The starting design is an antibody Fv directed at an Ig-like domain-containing protein from Cucujiformia.

Target sequence: MEESYFDIIDIQAQAEIQGAPELYIRAGSLLRLVCTLKHSTEPPAFVFWFHEQRMINYDQGISVVESRSSSILHLQDADKSHNGNYTCSPSNAVPASINVHVLNATADLKSISS

Starting design: VH: QVQLQESGAEVMKPGASVKISCKATGYSILIYFMEWMKQRPGGGLEYIGEIDAYDGDTYYNEKFKGKATFTADTSSNTAYMQLSSLTSEDSAVYYCARFDTRDSYWGQGTTLTVSS VL: DIELTQSPATLSVTPGDSVSLSCRASQSVKIRLHWYQQKSHEPPRLLIKYIDQLASGIPSRFSGSGSGTDFTLSINSVETEDFGMYFCGQMYGSPHTFGGGTKLEIK

Predicted complex (target, then binder):
Amino acid sequence: MEESYFDIIDIQAQAEIQGAPELYIRAGSLLRLVCTLKHSTEPPAFVFWFHEQRMINYDQGISVVESRSSSILHLQDADKSHNGNYTCSPSNAVPASINVHVLNATADLKSISS
Amino acid sequence: QVQLQESGAEVMKPGASVKISCKATGYSILIYFMEWMKQRPGGGLEYIGEIDAYDGDTYYNEKFKGKATFTADTSSNTAYMQLSSLTSEDSAVYYCARFDTRDSYWGQGTTLTVSS
Amino acid sequence: DIELTQSPATLSVTPGDSVSLSCRASQSVKIRLHWYQQKSHEPPRLLIKYIDQLASGIPSRFSGSGSGTDFTLSINSVETEDFGMYFCGQMYGSPHTFGGGTKLEIK
Repeated sequence: MEESYFDIIDIQAQAEIQGAPELYIRAGSLLRLVCTLKHSTEPPAFVFWFHEQRMINYDQGISVVESRSSSILHLQDADKSHNGNYTCSPSNAVPASINVHVLNATADLKSISS
Repeated sequence: QVQLQESGAEVMKPGASVKISCKATGYSILIYFMEWMKQRPGGGLEYIGEIDAYDGDTYYNEKFKGKATFTADTSSNTAYMQLSSLTSEDSAVYYCARFDTRDSYWGQGTTLTVSS
Repeated sequence: DIELTQSPATLSVTPGDSVSLSCRASQSVKIRLHWYQQKSHEPPRLLIKYIDQLASGIPSRFSGSGSGTDFTLSINSVETEDFGMYFCGQMYGSPHTFGGGTKLEIK
């Protein structure tokens, strides 16, 4: 019974963001998010990136580059306005999310690590 | 102003190697892949491959594996392609390029002539 | 490899004519089909991205259409600066590939 059930279940393609579920970066640094696909045999037709449910692929200061089955979001000179949830949504996979925390001072970084 | 400046034309003998440079200005090569293309006279464009200068990851078209080798020097903001074991089939114009969702930027092209 | 077949190979026109250039893919390239213009002794220039989106600084007389495997570049009222080579390129499959080109020349 259990083997028959296992044979029926297909493995669904799934996005994955490096460093999920949380990423901490220093203000003024590069925000770089790498989205890859798991359990997929073909690349996505497109990958949408969201910040707090707003698509950001074409925003000023955003660079999205794609190679094979990876999509990489770059944002230089990150600040507190870039805090929050980022979602990678490939056309052919379940989306993935990460929470980004931009820290303005060394004290902020130490308080998190303690 | 984004600009890609390639090294100058090369005349080489069969069996030699050549290294073509592509210096980027107006942006950091850490945030966009550098793509490389070949164009023979009267022919279409062939994609050679790409490099992610952030981590040095490369992809090569199978046709060019063993022929082309990509490197990048982030301190000089310059990508390189080395072509080895040159033959007359390698005579072409070689382009570096940056593609993104908004636009594309191309070097001026490097003409390579391989003759004895 | 995904093969892109462009037709016609050469298109001779008078300025003011309207033309269409064809690009057919050997398999679906989804929306990742782009059009480039190349003039003599110059690198290619992006005209149309993602089938139908005009690249920055490109005149509105250029347009793209199609889906999946069948794509068209249209030039409405050709101007003298438009003569040159036109390539389609696909960025979906690995390796990326380009069509053989269509030469647009003055009649």

All structures and binding changes here come from a computational model that predicts and assesses interfaces; none is measured. Numbering runs sequentially along each chain, and binder residues are marked heavy or light.

The heavy chain lies across the target's strands. In CDR-H1, heavy I31, Y32 and F33 cover a surface that includes target S63, V65, I72 and H74. In CDR-H2, heavy D52 forms a salt bridge with target R32, while heavy E50 and D57 pair with target R68. Heavy R102, in CDR-H3, reaches the loop around target Y58. Light K30, R32 and Y92 meet the target loop running from E42 to A45. This is the first working design, and it stays in place unless a mutant improves on it.

## Mutant 1

How do heavy I31->T, E50->L and Y59->D affect affinity for the target?

Prediction: Affinity decreases sharply. In the working design, heavy I31 rests against target L30, H74 and Q76, while heavy E50 and Y59 hold target R68 by charge and packing. The mutant cannot be placed reliably on the target. Losing a salt bridge along with nonpolar surface is a plausible cause, but the substitutions cannot be judged separately.

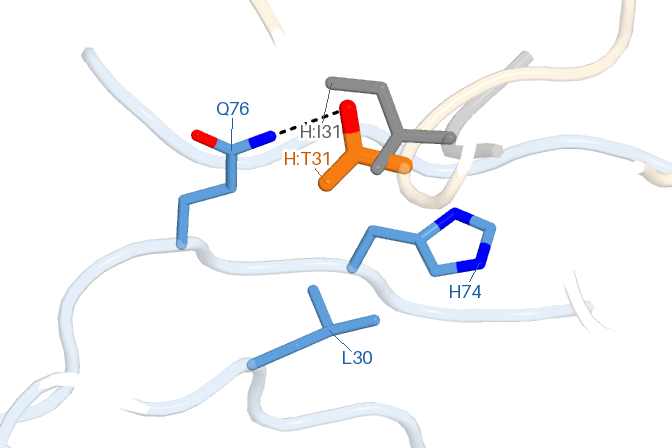
Heavy I31->T is shown with the old side chain in gray, the new one in orange, and target L30, H74 and Q76 in blue. In every panel, a dashed line is a polar contact in that particular model; some don't hold up in repeat predictions, and the text doesn't count them.

## Mutant 2

For binding, is the mutant with heavy L30->Q, F33->S and D100->V an upgrade or a downgrade?

Prediction: A large downgrade, with no dependable bound structure. Heavy L30 only grazes the target and heavy D100 has no lasting contact, whereas heavy F33 lies on target V65, S67 and I72. Serine cannot cover the area of a phenyl ring, though the other substitutions could also disturb their loops.

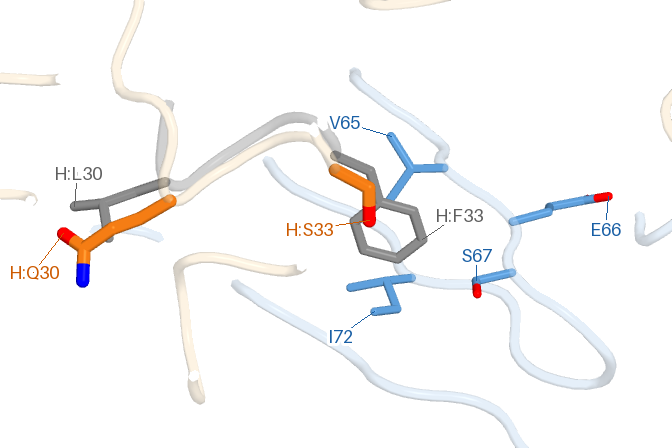
Heavy F33->S and L30->Q are overlaid on the working design's pose, with target V65, E66, S67 and I72.

## Mutant 3

Might heavy I31->L, Y32->N and E50->Q make this a weaker binder?

Prediction: Yes, a much weaker one. Heavy Y32 ordinarily hydrogen-bonds to target S63 and leans on target V65, and asparagine may be too short to do the same. Glutamine at heavy 50 lacks the charge that pairs with target R68, and leucine reshapes heavy 31. These remain inferences, since no convincing complex emerges.

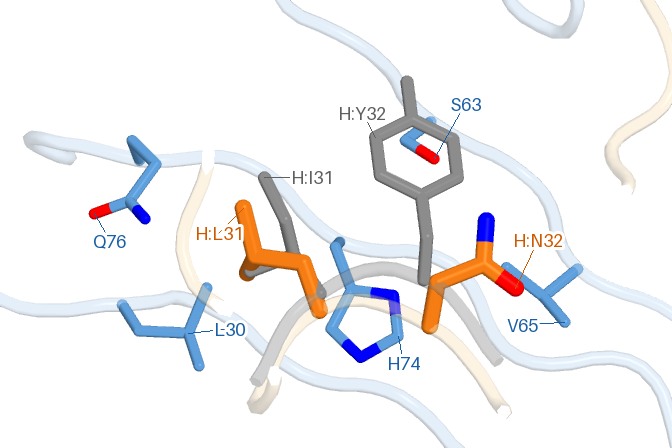
Heavy I31->L and Y32->N appear beside target L30, S63, V65, H74 and Q76.

## Mutant 4

Do heavy Y32->M, heavy D57->R and light Y92->K render the binder less effective?

Prediction: Yes, far less effective, and its position on the target becomes uncertain. Heavy D57 pairs with target R68, so an arginine there would be expected to turn attraction into repulsion. The tyrosine substitutions also remove the rings that meet target V65 on the heavy side and target P43 on the light side.

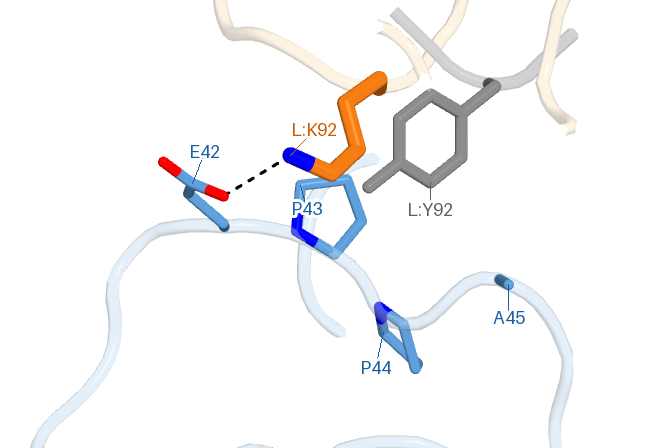
Light Y92->K is drawn with target E42, P43, P44 and A45.

## Mutant 5

Weaker or stronger: the binder with heavy F33->V?

Prediction: Much weaker. This substitution alone is enough to leave the model without a trustworthy binding mode. Valine is still hydrophobic, so the patch formed by target V65, S67 and I72 probably needs the reach and flat face of phenylalanine as well as its nonpolar character.

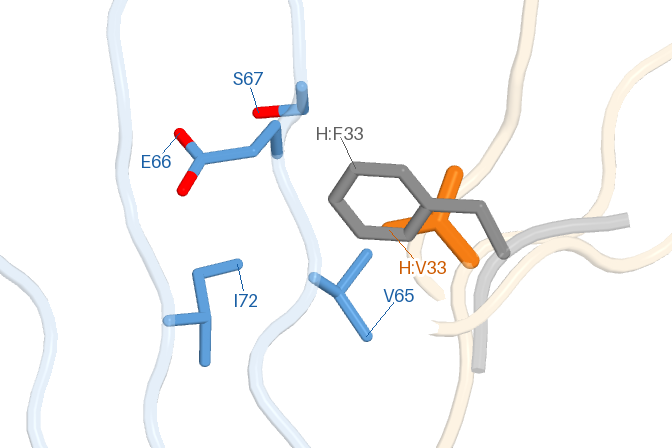
Heavy F33->V is seen against target V65, E66, S67 and I72.

## Mutant 6

After heavy F33->H, T101->V and R102->K, does the binder attach better than before?

Prediction: No, it attaches far less well. Heavy H33 still touches target V65 and S67 but loses I72. Heavy K102 keeps hydrogen bonds to the backbone of target D59 and I62 but not Y58, and heavy I31 loses its backbone bond to target S63.

There are gains too: heavy V101 settles against target Y58 and V64, and light Y50 against target F46. The smaller, more polar ring and the lost guanidinium group may outweigh them.

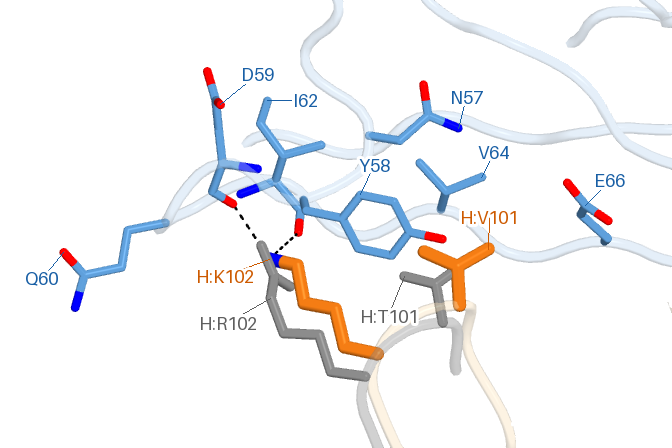
Heavy R102->K and T101->V are shown among target N57, Y58, D59, I62 and V64.

## Mutant 7

What is the effect of heavy L30->V, E50->T and R102->S on affinity?

Prediction: Affinity falls steeply, and no reliable pose is found. Threonine cannot reproduce the salt bridge from heavy E50 to target R68. Serine is probably too short to reach the backbone of target Y58, D59 and I62 as heavy R102 does, so separate parts of the interface may loosen together.

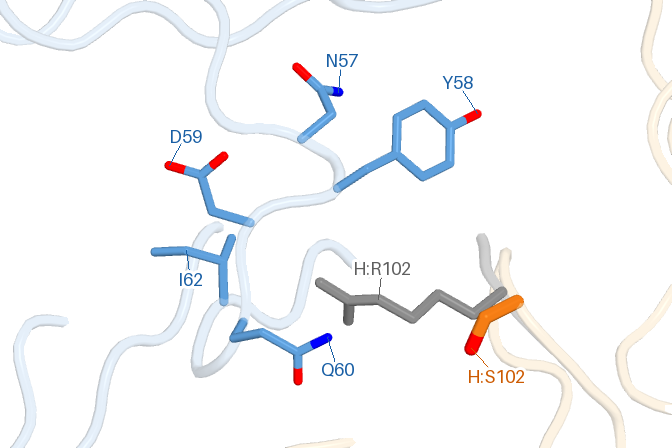
Heavy R102->S is superimposed on the working design's pose, near target N57, Y58, D59, Q60 and I62.

## Mutant 8

Is the combination of heavy L30->F, Y54->M and T101->N an upgrade or a downgrade for binding?

Prediction: A downgrade. Heavy N101 adds hydrogen bonds to the backbone of target N57 and V64. However, heavy M54 keeps target R32 while letting go of target L30, heavy F30 finds no steady partner, and heavy I31 loses its contacts with target S63 and Q76. The new polar bonds, which carry a cost in displaced water, apparently do not repay the lost packing.

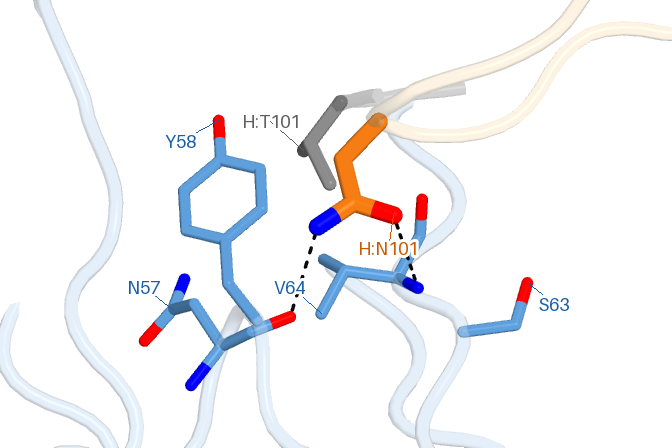
Heavy T101->N is pictured with target N57, Y58, S63 and V64.

## Mutant 9

Would light G93->R make this a weaker binder?

Prediction: Not weaker; stronger, in fact. Light G93 has no stable contact, whereas the arginine lies against target P43, and heavy I31 gains packing with target S63. The long side chain probably helps by covering the proline. Its charge may also suit neighbouring target E42, although no salt bridge between them appears. Light R93 joins the working design.

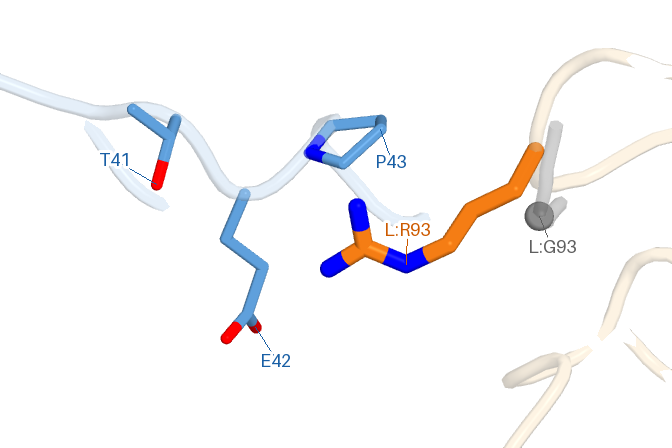
Light G93->R is shown next to target T41, E42 and P43.

## Mutant 10

Does light Y92->R render the binder less effective?

Prediction: Yes, much less effective. Light Y92 rests on target P43 and hydrogen-bonds to its backbone, and with arginine there the complex is no longer well defined. Aromatic rings pack well against proline, which may explain why a side chain that helps at light 93 fails one position away.

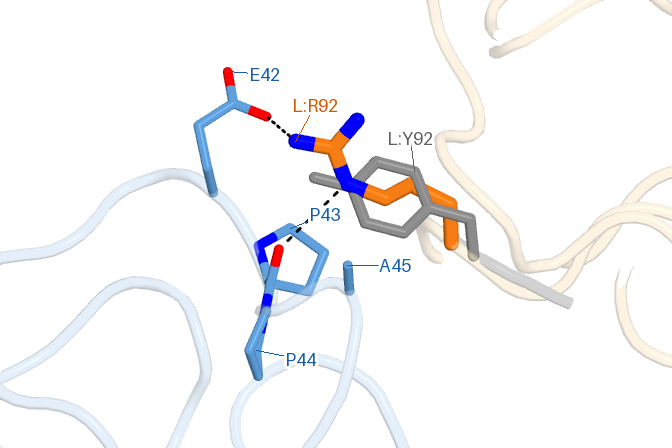
Light Y92->R appears with target E42, P43, P44 and A45.

## Mutant 11

Weaker or stronger: the binder with heavy Y32->F, light I31->V and light R32->Y?

Prediction: Far weaker, with no credible placement on the target. In the working design, light R32 forms a salt bridge with target E66 and bonds to the backbone of target A45, while light I31 touches target F46. Removing the charge is a likely cost, but it cannot be separated from the shorter light 31 or the missing hydroxyl at heavy 32.

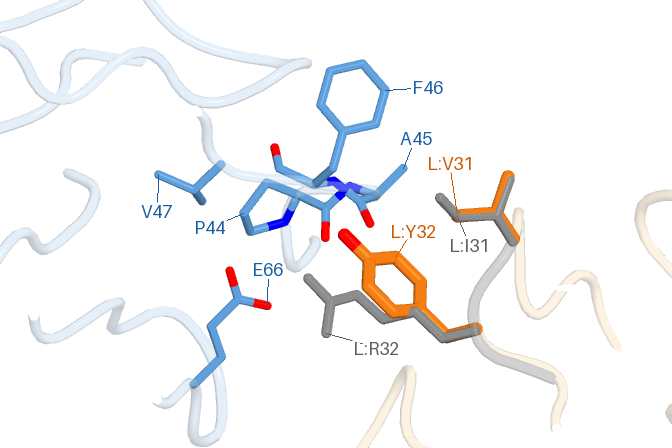
Light R32->Y and I31->V are laid over the working design's pose, with target P44, A45, F46, V47 and E66.

## Mutant 12

With heavy D57->Q, heavy R102->M and light S94->E, does the binder attach better?

Prediction: No, it attaches less well. Target R68 loses its salt bridge to heavy 57 and gains one to light E94. Heavy M102 still lies on target Y58, but its side chain cannot donate a hydrogen bond to the backbone of target I62. The relocated acid seems not to cover these combined losses.

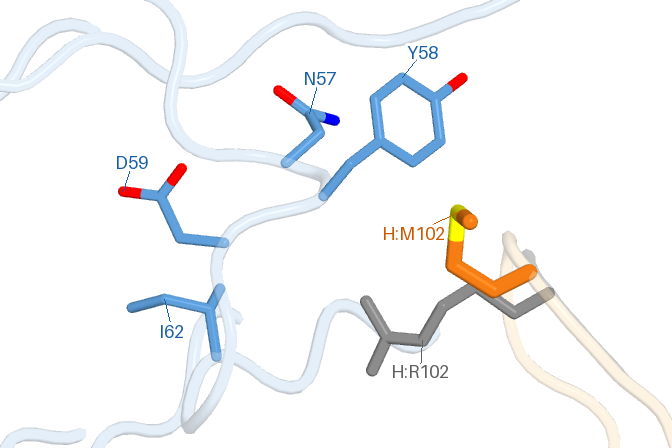
Heavy R102->M is drawn beside target N57, Y58, D59 and I62.

## Mutant 13

How does affinity respond to heavy Y54->D, heavy T101->Y and light R93->L?

Prediction: Affinity decreases greatly. Aspartate removes the ring that heavy Y54 sets against target L30 and R32, and leucine replaces the arginine on target P43. Tyrosine at heavy 101 might also crowd target Y58 and V64. The mutant's pose is too uncertain to show which matters most.

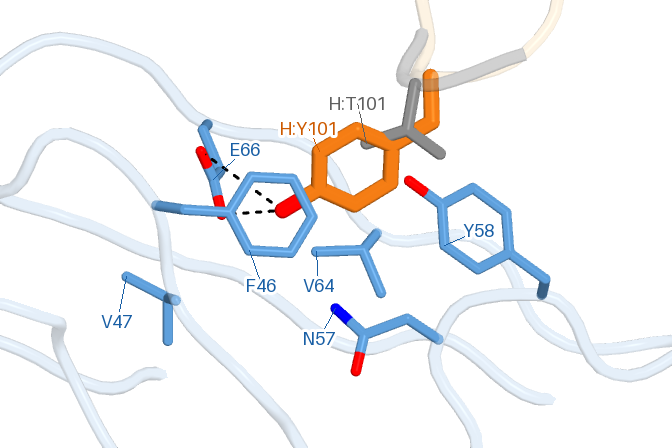
Heavy T101->Y is shown amid target F46, V47, N57, Y58, V64 and E66.

## Mutant 14

For binding, do heavy D52->Y, light I31->V and light R32->K amount to an upgrade or a downgrade?

Prediction: A downgrade. Heavy Y52 trades the salt bridge with target R32 for hydrogen bonds to target R32 and H74. It also meets target I72, which heavy F33 no longer touches. Light K32 keeps the pairing with target E66 but drops the bond to the target A45 backbone, and light V31 loses target F46. Even conservative substitutions, it appears, can give up useful reach.

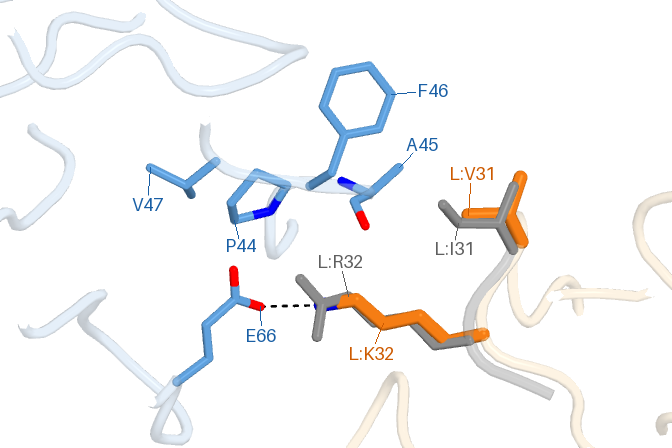
Light R32->K and I31->V are seen with target P44, A45, F46, V47 and E66.

## Mutant 15

Might heavy L30->I, I31->V and T101->V leave the binder weaker?

Prediction: No, it comes out stronger. Heavy V101 packs against target Y58, which the threonine only brushes. Heavy V31 stays on target H74 and Q76 and adds a backbone hydrogen bond to H74, while heavy I30 remains peripheral. Elsewhere, light Y50 meets target F46 and light Q53 bonds to target Y58, though heavy E50 loses its bond to target S67.

Exchanging a hydroxyl for a methyl beside an aromatic ring plausibly helps. Yet heavy T101->V also occurs in mutant 6 and is never tested alone, so the credit belongs to the set. All three substitutions enter the working design.

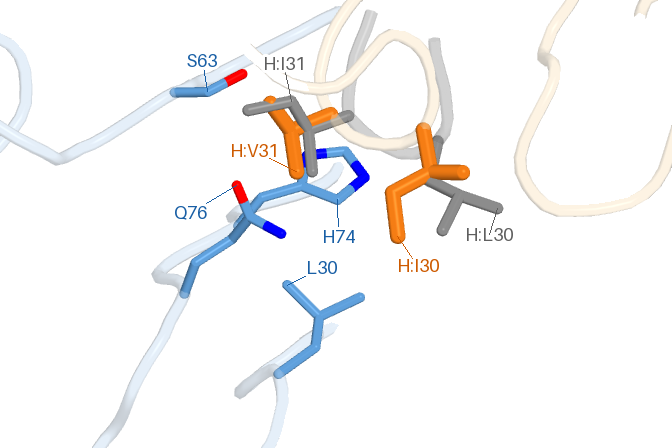
Heavy I31->V and L30->I are pictured beside target L30, S63, H74 and Q76.

## Mutant 16

Do heavy D52->F, Y59->D and R102->K make the binder less effective?

Prediction: Yes, far less effective, and the model cannot settle on a complex. Phenylalanine leaves target R32 without its acidic partner, and lysine alters the side chain resting on target Y58. Aspartate at heavy 59 might seem to suit target R68, but it removes a packing ring where heavy E50 and D57 already supply negative charge.

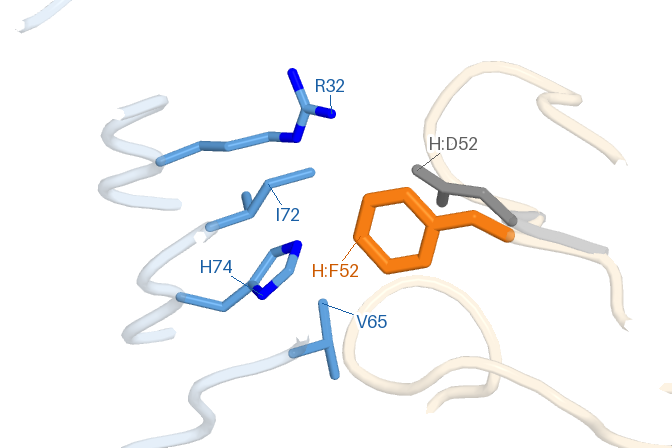
Heavy D52->F is overlaid on the working design's pose, with target R32, V65, I72 and H74.

## Mutant 17

Weaker or stronger: the binder with heavy S28->F, heavy Y32->V and light Y92->V?

Prediction: Much weaker. Heavy S28 only skims target Q76, but heavy Y32 sits on target S63 and light Y92 engages target E42 and P43. Valines probably cannot span either gap, although the mutant yields no secure structure in which to check.

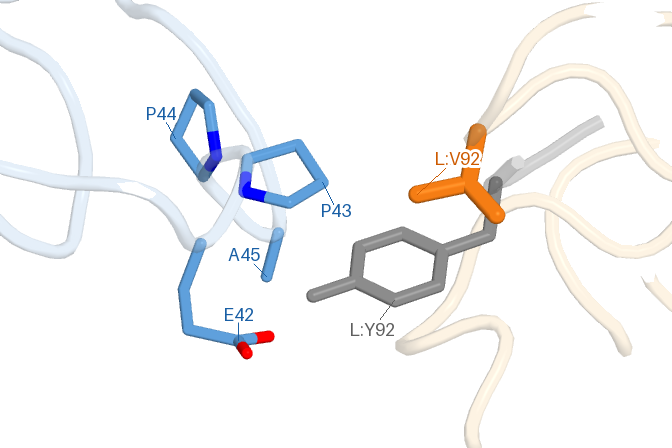
Light Y92->V is shown against target E42, P43, P44 and A45.

## Mutant 18

After light Y92->M, does the binder attach better than before?

Prediction: No, it attaches less well. Methionine maintains packing with target P43 and reaches target A45, which may be why it costs less than arginine does here. However, the hydrogen bonds to target E42 and the P43 backbone disappear, as does the bond from light Q53 to target Y58. Packing alone seems to do only part of the tyrosine's job.

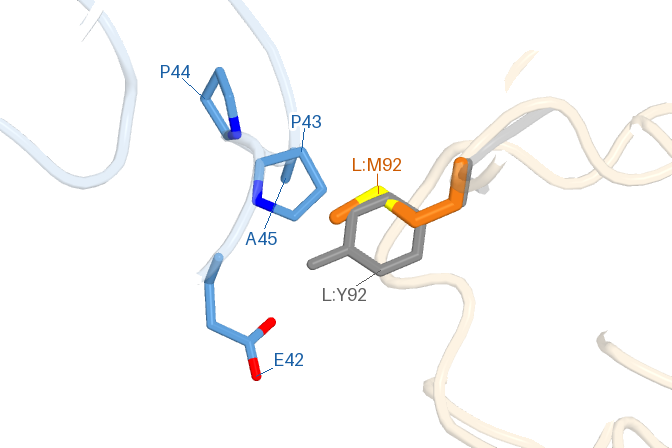
Light Y92->M is drawn alongside target E42, P43, P44 and A45.

## The resulting design

The best design is mutant 15, which carries heavy L30->I, I31->V and T101->V together with the earlier light G93->R. It is predicted to bind far better than the starting design, and its interface is modelled with confidence.

Final sequence: VH: QVQLQESGAEVMKPGASVKISCKATGYSIIVYFMEWMKQRPGGGLEYIGEIDAYDGDTYYNEKFKGKATFTADTSSNTAYMQLSSLTSEDSAVYYCARFDVRDSYWGQGTTLTVSS VL: DIELTQSPATLSVTPGDSVSLSCRASQSVKIRLHWYQQKSHEPPRLLIKYIDQLASGIPSRFSGSGSGTDFTLSINSVETEDFGMYFCGQMYRSPHTFGGGTKLEIK

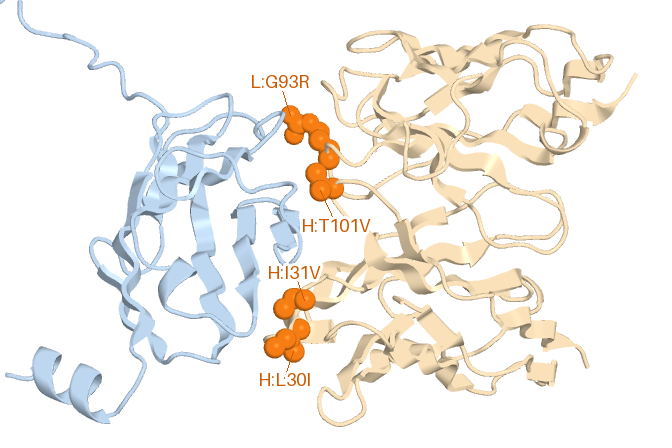
The whole final complex has the target in pale blue, the binder in pale orange, and side chains that differ from the start as orange spheres.

## What this target wants

The clearest preferences come from single substitutions. The predictions favor phenylalanine at heavy 33 over target V65 and S67, tyrosine at light 92 for both packing and hydrogen bonding at target E42 and P43, and arginine over glycine at light 93.

The combined substitutions give less direct guidance. They favor acids at heavy 50, 52 and 57 opposite target R68 and R32, flanked by tyrosines at heavy 54 and 59. They also support tyrosine at heavy 32, isoleucine at light 31 against target F46, and arginines at light 32 and heavy 102, facing target E66 and Y58 respectively. Compact, beta-branched hydrophobic residues at heavy 30, 31 and 101 are favored as a group.

The predictions argue against shrinking the interface's aromatic side chains, removing or reversing its paired charges, and assuming that lysine can stand in for arginine. New contacts are expected to help most when the existing rings and salt bridges stay in place.